Researcher: The target is a seed-plant glutathione transferase: MVVKVYGLVQSACTQRVIACLLEMGVDFELVHVDLDAGEHKRPEFLVRQYADRVPSLMGNNLEERAMVDQWLEVEAHNFNDLIFTLVLQLVILPRMGEPGDLALAHSCEQKLEKVLDVYEQRLSKCNYLAGDSFTLADLSHLPGIRYLMNEANMGHLITERKNVNAWWQDISNRPSWKKLMKLAGY

The starting binder is a nanobody: DVQLVESGGGLVQPGGSLRLSCAASGRAVSDMINGWFRQAPGKAREFVVAILPGGSTVDAVSLEGRFTISRDNAKNTVYLQINSLRPEDTAVYYCASVVFGGGGSSSSNGFTVYWGQGTLVTVSS

Computed backbone of the complex, before any changes:
Amino acid sequence: MVVKVYGLVQSACTQRVIACLLEMGVDFELVHVDLDAGEHKRPEFLVRQYADRVPSLMGNNLEERAMVDQWLEVEAHNFNDLIFTLVLQLVILPRMGEPGDLALAHSCEQKLEKVLDVYEQRLSKCNYLAGDSFTLADLSHLPGIRYLMNEANMGHLITERKNVNAWWQDISNRPSWKKLMKLAGY
Amino acid sequence: DVQLVESGGGLVQPGGSLRLSCAASGRAVSDMINGWFRQAPGKAREFVVAILPGGSTVDAVSLEGRFTISRDNAKNTVYLQINSLRPEDTAVYYCASVVFGGGGSSSSNGFTVYWGQGTLVTVSS
Repeated sequence: MVVKVYGLVQSACTQRVIACLLEMGVDFELVHVDLDAGEHKRPEFLVRQYADRVPSLMGNNLEERAMVDQWLEVEAHNFNDLIFTLVLQLVILPRMGEPGDLALAHSCEQKLEKVLDVYEQRLSKCNYLAGDSFTLADLSHLPGIRYLMNEANMGHLITERKNVNAWWQDISNRPSWKKLMKLAGY
Repeated sequence: DVQLVESGGGLVQPGGSLRLSCAASGRAVSDMINGWFRQAPGKAREFVVAILPGGSTVDAVSLEGRFTISRDNAKNTVYLQINSLRPEDTAVYYCASVVFGGGGSSSSNGFTVYWGQGTLVTVSS
């Protein structure tokens, strides 16, 4: 049976779903169909559904599961939107003929530096964000860091931090992500 | 492809309020950057406000917070609430969605902007 994924392969939410399926070893097909009102078909909803069916991605016990959930909240609230704000102000608006808000971009960069300092300290103690194994907590960051490095040209934020950089090298070299990058045309 | 349909424009009095809607299809609004732009007669199109996939919003500084974007993921719809309307807010308002690599492009720095047809807001004294 072939799992159908609805979305564009360059989208962060779609990439998280596809990366999850590739980690599971599940064949899938990208399908372009009109969205209906069903939220259960959307990429962001599906990421959690698929990850919940793979204990290694969500942790093998309640303590590990809680740690994965904690770091997913950090990504959602402290990481993802900072990166999209940077890309909006520095890349999207200027390409559309609008001046970007450079003060806001600078503020977002400073906040992201502080978040990455927390990551650096965590990753000095653990191989991955939620512990000793790759989980959805790590997987969720793959699209955002690619945008930071490739779209916003701010890869120095990652490479300046020894443990964050080592972690990025580890997770971005997983076969699942490399296959996804080829599929997306990168 | 993403399709965007704006509605809710019309004639309003100064000081009034208006809520514009942008119904999206083809992509979840939570998977895109969604925004509003406007173009007054004889002027360049300008950025008004955007909502990011995580739900954070970004306003154009010059508009002093009178414009609020929100979304309803279940209805796949983005909204623009305009308060304390002024005659200079008269413009065609466009909904826009930004998708990285959309339209089949394989550029590593590429993004695609999808636009609606626009909805006219007229503020007359």

How does it sit?

Modeller: All structures and changes in binding here are predictions, not measurements. Numbering runs sequentially along each chain. The binder's CDR3 residues Val98, Phe100, Phe111 and Val113, with framework Phe37, Phe47 and Trp115, cover a largely hydrophobic target surface that includes Phe84, Val87, Ile92, Leu93 and Met96. CDR2 lies against target Asp81, Phe84 and Leu88, while CDR1 reaches target Leu8, Ser11 and Arg42.

Researcher: Is Pro53→Trp, in the binder's CDR2, expected to enhance or reduce affinity?

Modeller: It is expected to reduce it. Both side chains rest on target Phe84, but binder Leu52 loses target Thr85. The bulky indole gains no partner and may disturb a loop that proline holds in shape.

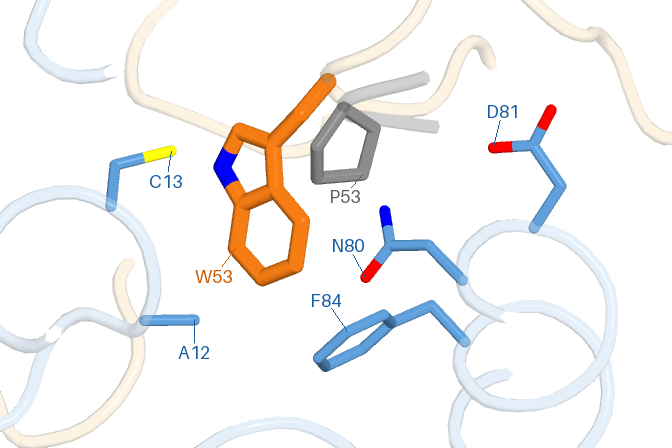
Pro53→Trp near target Asp81 and Phe84, with the old side chain gray, the new one orange and target residues blue. Only one of the repeated predictions is pictured each time, with dashes for its possible hydrogen bonds; the text follows the consensus of the predictions, so the two can differ.

Researcher: Rank Asn109→Lys, in CDR3, against the parent sequence, our best so far. Which binds more strongly?

Modeller: Neither; they look about equivalent in the predictions. Asparagine only grazes target Arg95, Asn150 and Glu151, and lysine finds no lasting partner, so there seems little to gain or lose.

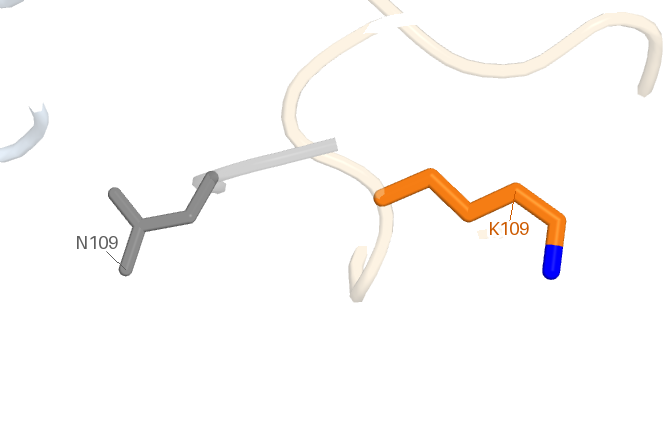
Asn109→Lys, with the old binder laid onto the new pose and no target residue near enough to draw.

Researcher: Is Pro53→Trp + Val58→Ile, both in CDR2, an upgrade?

Modeller: No, it's a large predicted downgrade. The original residues meet target Phe84 and Leu88, respectively, but the variant cannot be placed reliably. Crowding is possible, though there are no dependable new contacts to explain the result.

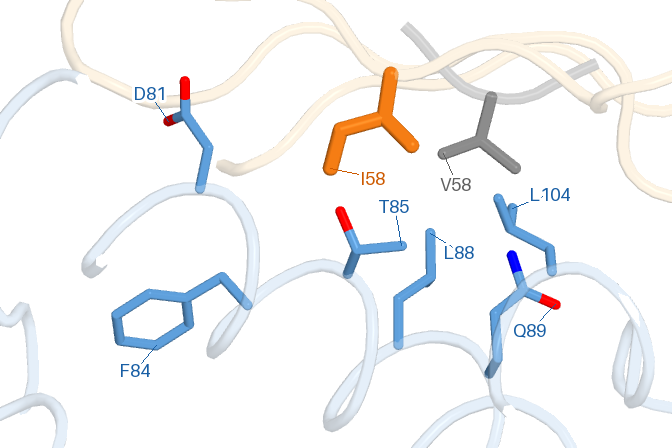
Val58→Ile near target Thr85, Leu88 and Gln89.

Researcher: Would Ser107→Tyr, in CDR3, make a stronger or weaker binder?

Modeller: Neither; predicted binding is comparable. Serine skims target Tyr186, whereas tyrosine leans on target Gln10. That contact apparently adds little, and the starting design remains the parent sequence.

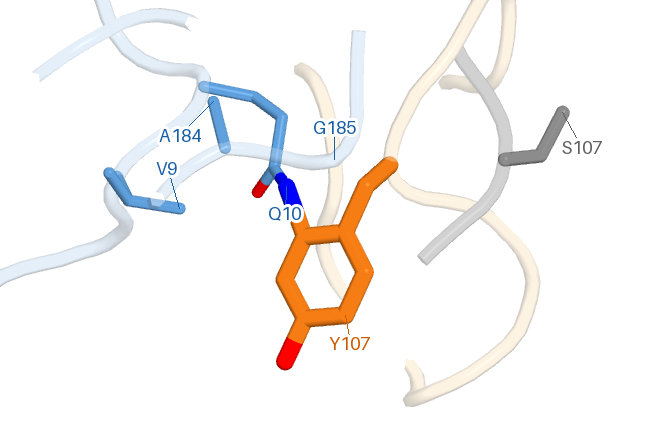
Ser107→Tyr near target Val9 and Gln10, with the old binder laid onto the new pose.

Researcher: Should Ala28→Pro + Val58→Thr, in CDR1 and CDR2, enhance or reduce affinity?

Modeller: The pair is expected to enhance it, and becomes the parent sequence. The contacts don't explain why: position 28 loosens against target Arg42, and position 58 against target Leu88. Proline might stiffen CDR1, and threonine might suit a partly exposed site, but neither swap can be credited alone.

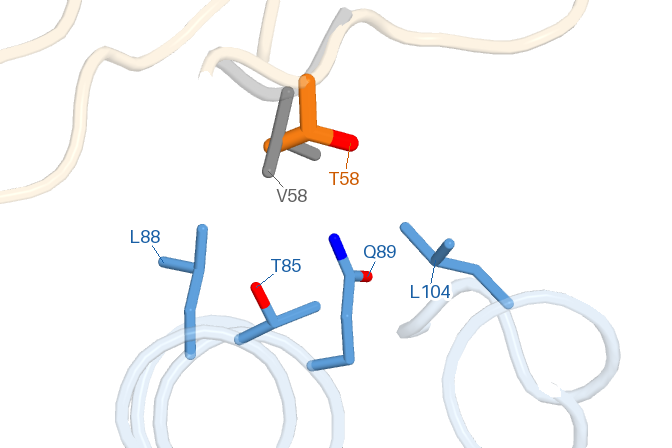
Val58→Thr near target Leu88, Gln89 and Leu104.

Researcher: How does Pro53→Trp rank against this new parent sequence?

Modeller: The parent sequence is predicted to bind far more strongly. Its proline sits against target Phe84, while the variant has no trustworthy placement. I infer that this part of CDR2 accommodates a compact ring much better than an indole.

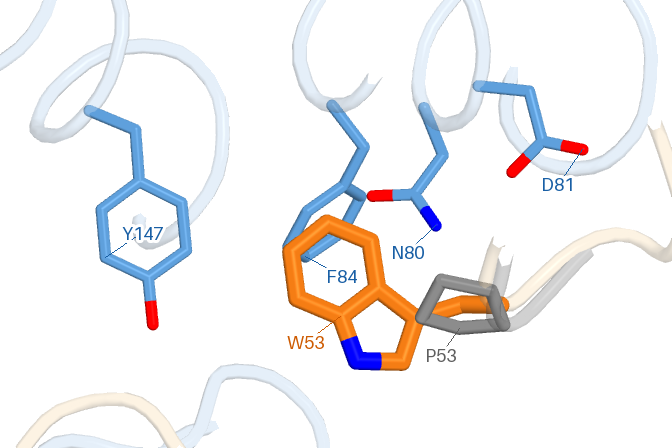
Pro53→Trp near target Asp81, Phe84 and Tyr147, with the variant laid onto the earlier design's pose.

Researcher: Is Arg27→Tyr, in CDR1, an upgrade?

Modeller: Yes, a predicted upgrade, and it is carried forward. Arginine touches target Leu8 and hydrogen-bonds to Ser11; tyrosine gives up that bond and lies across target Gly7 and Leu8. A flat ring may fit well over glycine's exposed backbone. Elsewhere, binder Phe100 trades target Phe84 for Glu151, and binder Phe111 gains target Met96.

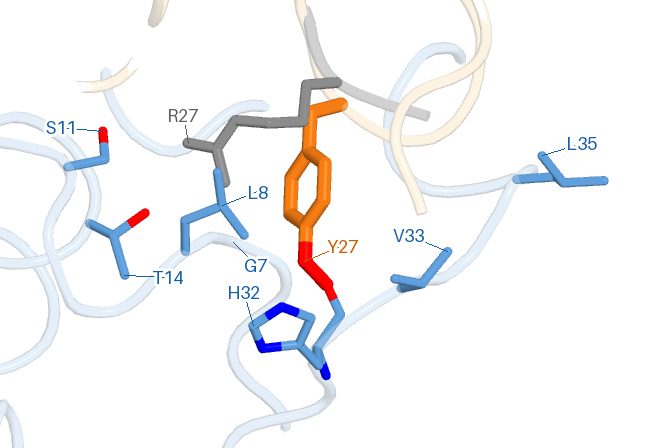
Arg27→Tyr near target Gly7, Leu8 and Ser11.

Researcher: With Ala50→Met, in CDR2, would you call the binder stronger or weaker?

Modeller: Much weaker, as modelled. Alanine hardly reaches target Leu88, while methionine presses against Leu88 and Met96. However, binder Ile33, Phe37 and Ser56 lose their packing against target Phe84, Leu93 and Asp81, respectively. The longer side chain may wedge the surfaces apart.

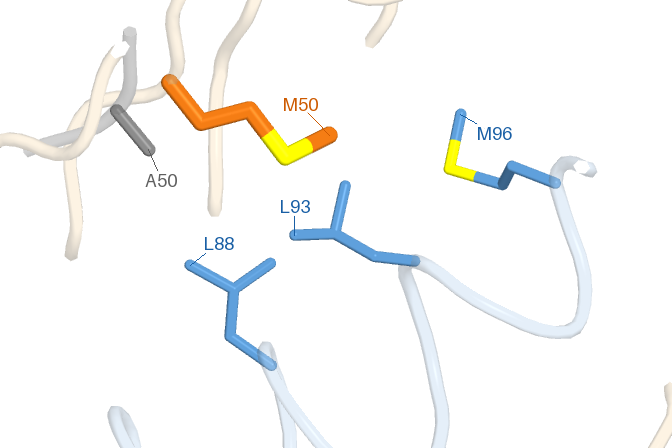
Ala50→Met near target Leu88, Leu93 and Met96.

Researcher: Is Phe100→Arg + Val113→Leu, in CDR3, expected to enhance or reduce affinity?

Modeller: It is expected to reduce it greatly. Phe100 nestles among target Val87, Val91, Ile92, Tyr147 and Glu151, with a backbone hydrogen bond to Tyr147. Arginine instead meets target Ile83 and Phe84 in a shifted pose. Binder Leu113 keeps target Met96, though binder Phe111 loses it. Putting charge on a greasy surface is the likelier problem, but the swaps aren't separated.

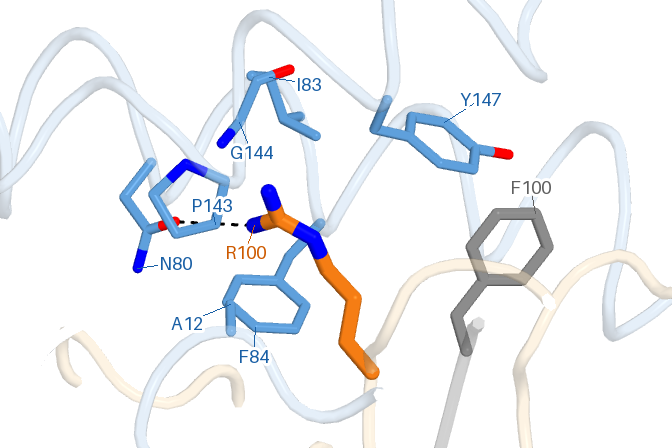
Phe100→Arg near target Ile83, Phe84 and Tyr147.

Researcher: Rank the CDR1 reversion Tyr27→Arg + Pro28→Ala against the parent sequence.

Modeller: The parent sequence binds more strongly in the predictions. Arginine recovers its hydrogen bond to target Ser11 but leaves Gly7, and alanine merely brushes target Leu35, whereas proline rests on Arg42. Binder Phe111 also loses target Met96. This fits the earlier preference for tyrosine without isolating proline's contribution.

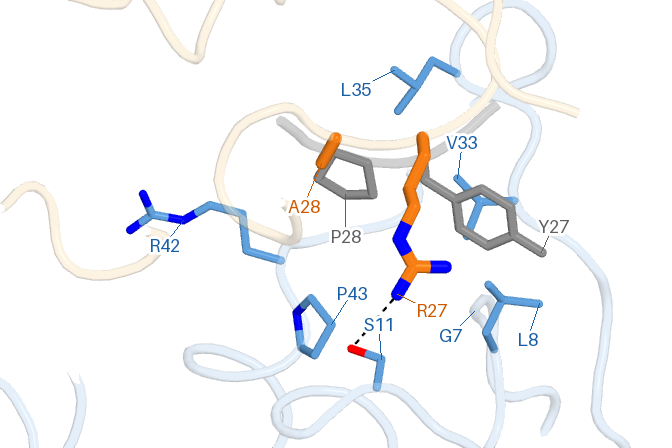
Tyr27→Arg + Pro28→Ala near target Gly7, Leu8, Ser11 and Arg42.

Researcher: Is Val98→Tyr, in CDR3, an upgrade?

Modeller: Yes, it's a computed upgrade, and joins the parent sequence. Tyrosine keeps valine's contact with target Ile92 and extends to Met96, plausibly covering more hydrophobic surface. CDR1 also changes: binder Tyr27 gains a backbone hydrogen bond to target Tyr6, binder Pro28 settles against that residue, and binder Asp31 hydrogen-bonds to target Thr14. Binder Ser56 loses its packing against target Asp81.

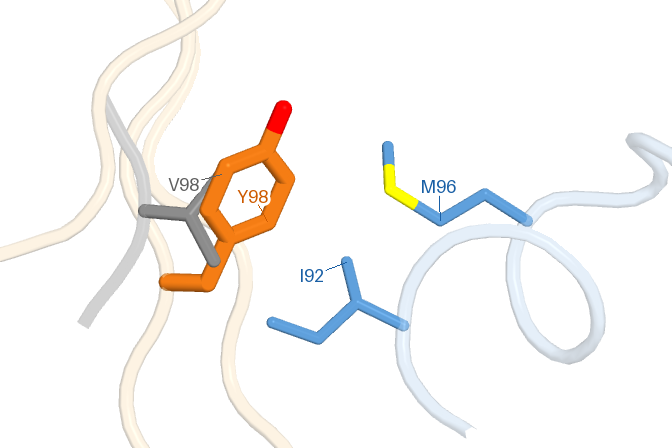
Val98→Tyr near target Ile92 and Met96.

Researcher: Would Gly101→Arg, in CDR3, give a stronger or weaker binder?

Modeller: Weaker, by prediction. Both residues only skirt target Gln10 and Tyr186. Binder Asp31 and Asn73 gain contacts with target Ser11 and Arg42, but binder Tyr27 loses its backbone bond to target Tyr6. That loss, or reduced loop flexibility, may outweigh the gains.

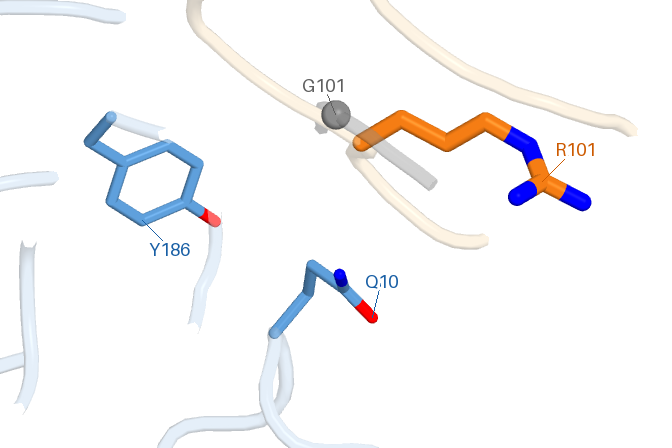
Gly101→Arg near target Gln10 and Tyr186.

Researcher: Should Gly102→Leu, next along the loop, enhance or reduce affinity?

Modeller: It is expected to reduce it sharply. Leucine fits against target Gln10, which glycine scarcely reaches, but binder Tyr27 and Pro28 lose their hold on target Tyr6. Added bulk in CDR3 may unseat CDR1.

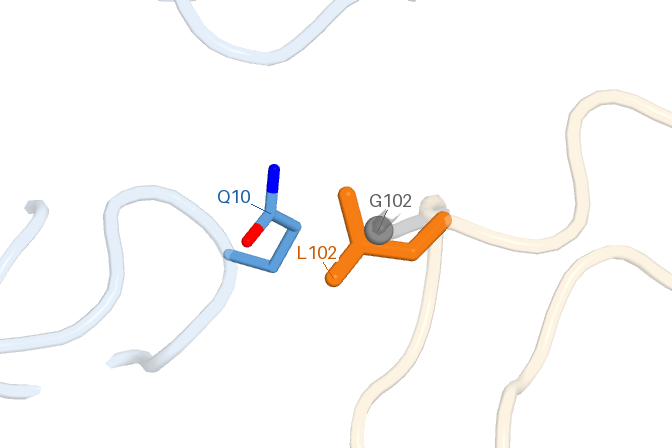
Gly102→Leu near target Gln10.

Researcher: Which binds more strongly, the parent sequence or the CDR3 variant Tyr98→Val + Ser107→Trp?

Modeller: The parent sequence is predicted to. Tryptophan reaches target Gln10 and Tyr186, where serine has no stable partner, but valine keeps only target Ile92 and gives up Met96. Binder Tyr27 and Pro28 also lose target Tyr6. Undoing the favorable tyrosine may account for the decline; tryptophan's own effect is unresolved.

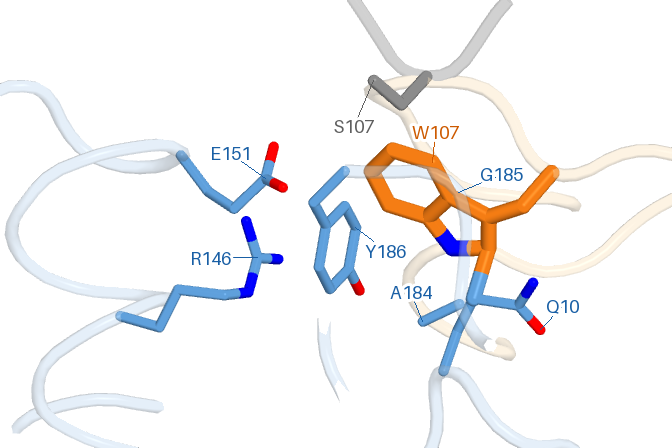
Ser107→Trp near target Gln10 and Tyr186, with the old binder laid onto the new pose.

Researcher: Is Asp31→Tyr, in CDR1, an upgrade?

Modeller: No, it's a large downgrade in predicted binding. Aspartate tucks against target Cys13 and Pro43 and hydrogen-bonds to Thr14. Tyrosine retains Pro43 but bonds to the backbone of target Lys41 instead. The pose shifts, and the contacts with target Tyr6 disappear. This niche probably suits a short polar side chain better than a large ring.

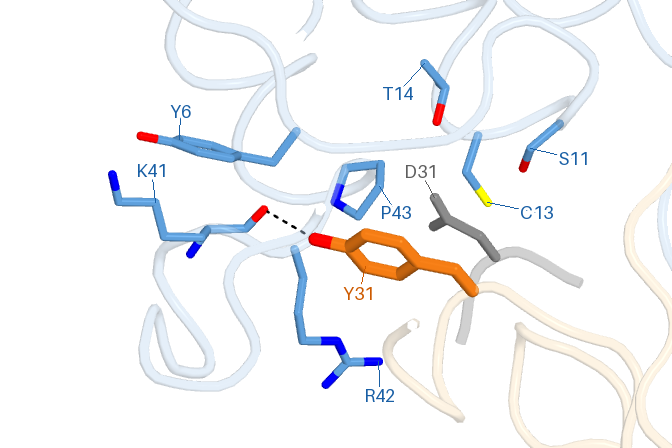
Asp31→Tyr near target Cys13, Thr14, Lys41 and Pro43.

Researcher: Would Ser56→Asp + Tyr98→Ser, in CDR2 and CDR3, make a stronger or weaker binder?

Modeller: Far weaker, according to the predictions. In the parent sequence, Ser56 hydrogen-bonds to target Asp81, and Tyr98 covers target Ile92 and Met96. No reliable arrangement emerges for the variant. Aspartate could repel target Asp81, and serine could leave the hydrophobic patch uncovered, but their effects can't be separated.

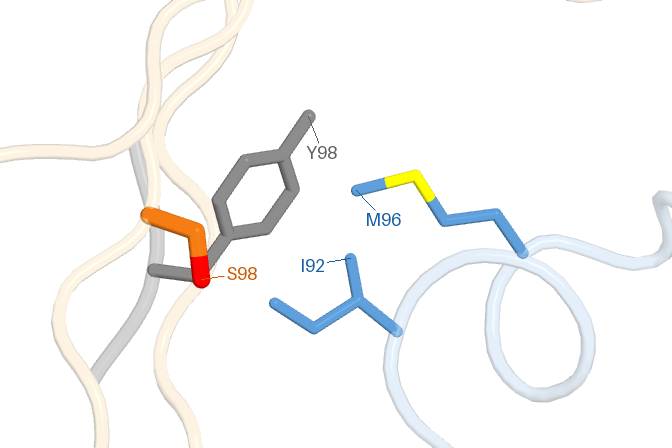
Tyr98→Ser near target Ile92 and Met96.

Researcher: Which design comes out best overall?

Modeller: The one carrying Arg27→Tyr + Ala28→Pro + Val58→Thr + Val98→Tyr. It is predicted to bind far better than the start, with a confidently modelled interface.

Its sequence is: DVQLVESGGGLVQPGGSLRLSCAASGYPVSDMINGWFRQAPGKAREFVVAILPGGSTTDAVSLEGRFTISRDNAKNTVYLQINSLRPEDTAVYYCASYVFGGGGSSSSNGFTVYWGQGTLVTVSS

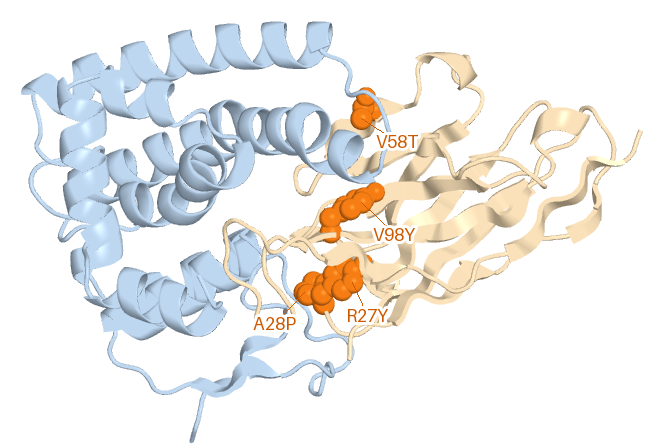
The final complex, with the target pale blue, the binder pale orange and side chains that differ from the start as orange spheres.

Researcher: What does this target want from a binder?

Modeller: The predictions favor aromatic and hydrophobic cover over the target's helical surface from Phe84 to Met96. Binder Tyr98, Phe100 and Phe111 supply it, supported by Leu52, Val113 and framework Phe37, Phe47 and Trp115. They also favor a CDR1 anchor: binder Tyr27 and Pro28 by target Tyr6 and Leu8, and a short hydrogen-bonding residue, binder Asp31, by target Thr14.

The favored binder keeps Ala50 small, Pro53 compact, Ser56 neutral beside target Asp81, and glycines at 101 and 102. Its positions 107 and 109 look indifferent to the single swaps tried. The predictions argue against bulk at binder positions 31, 50, 53, 101 and 102, against shrinking Tyr98 and, less certainly, against charge at 56 or 100. An extra local contact tends not to pay when it loosens the anchors elsewhere.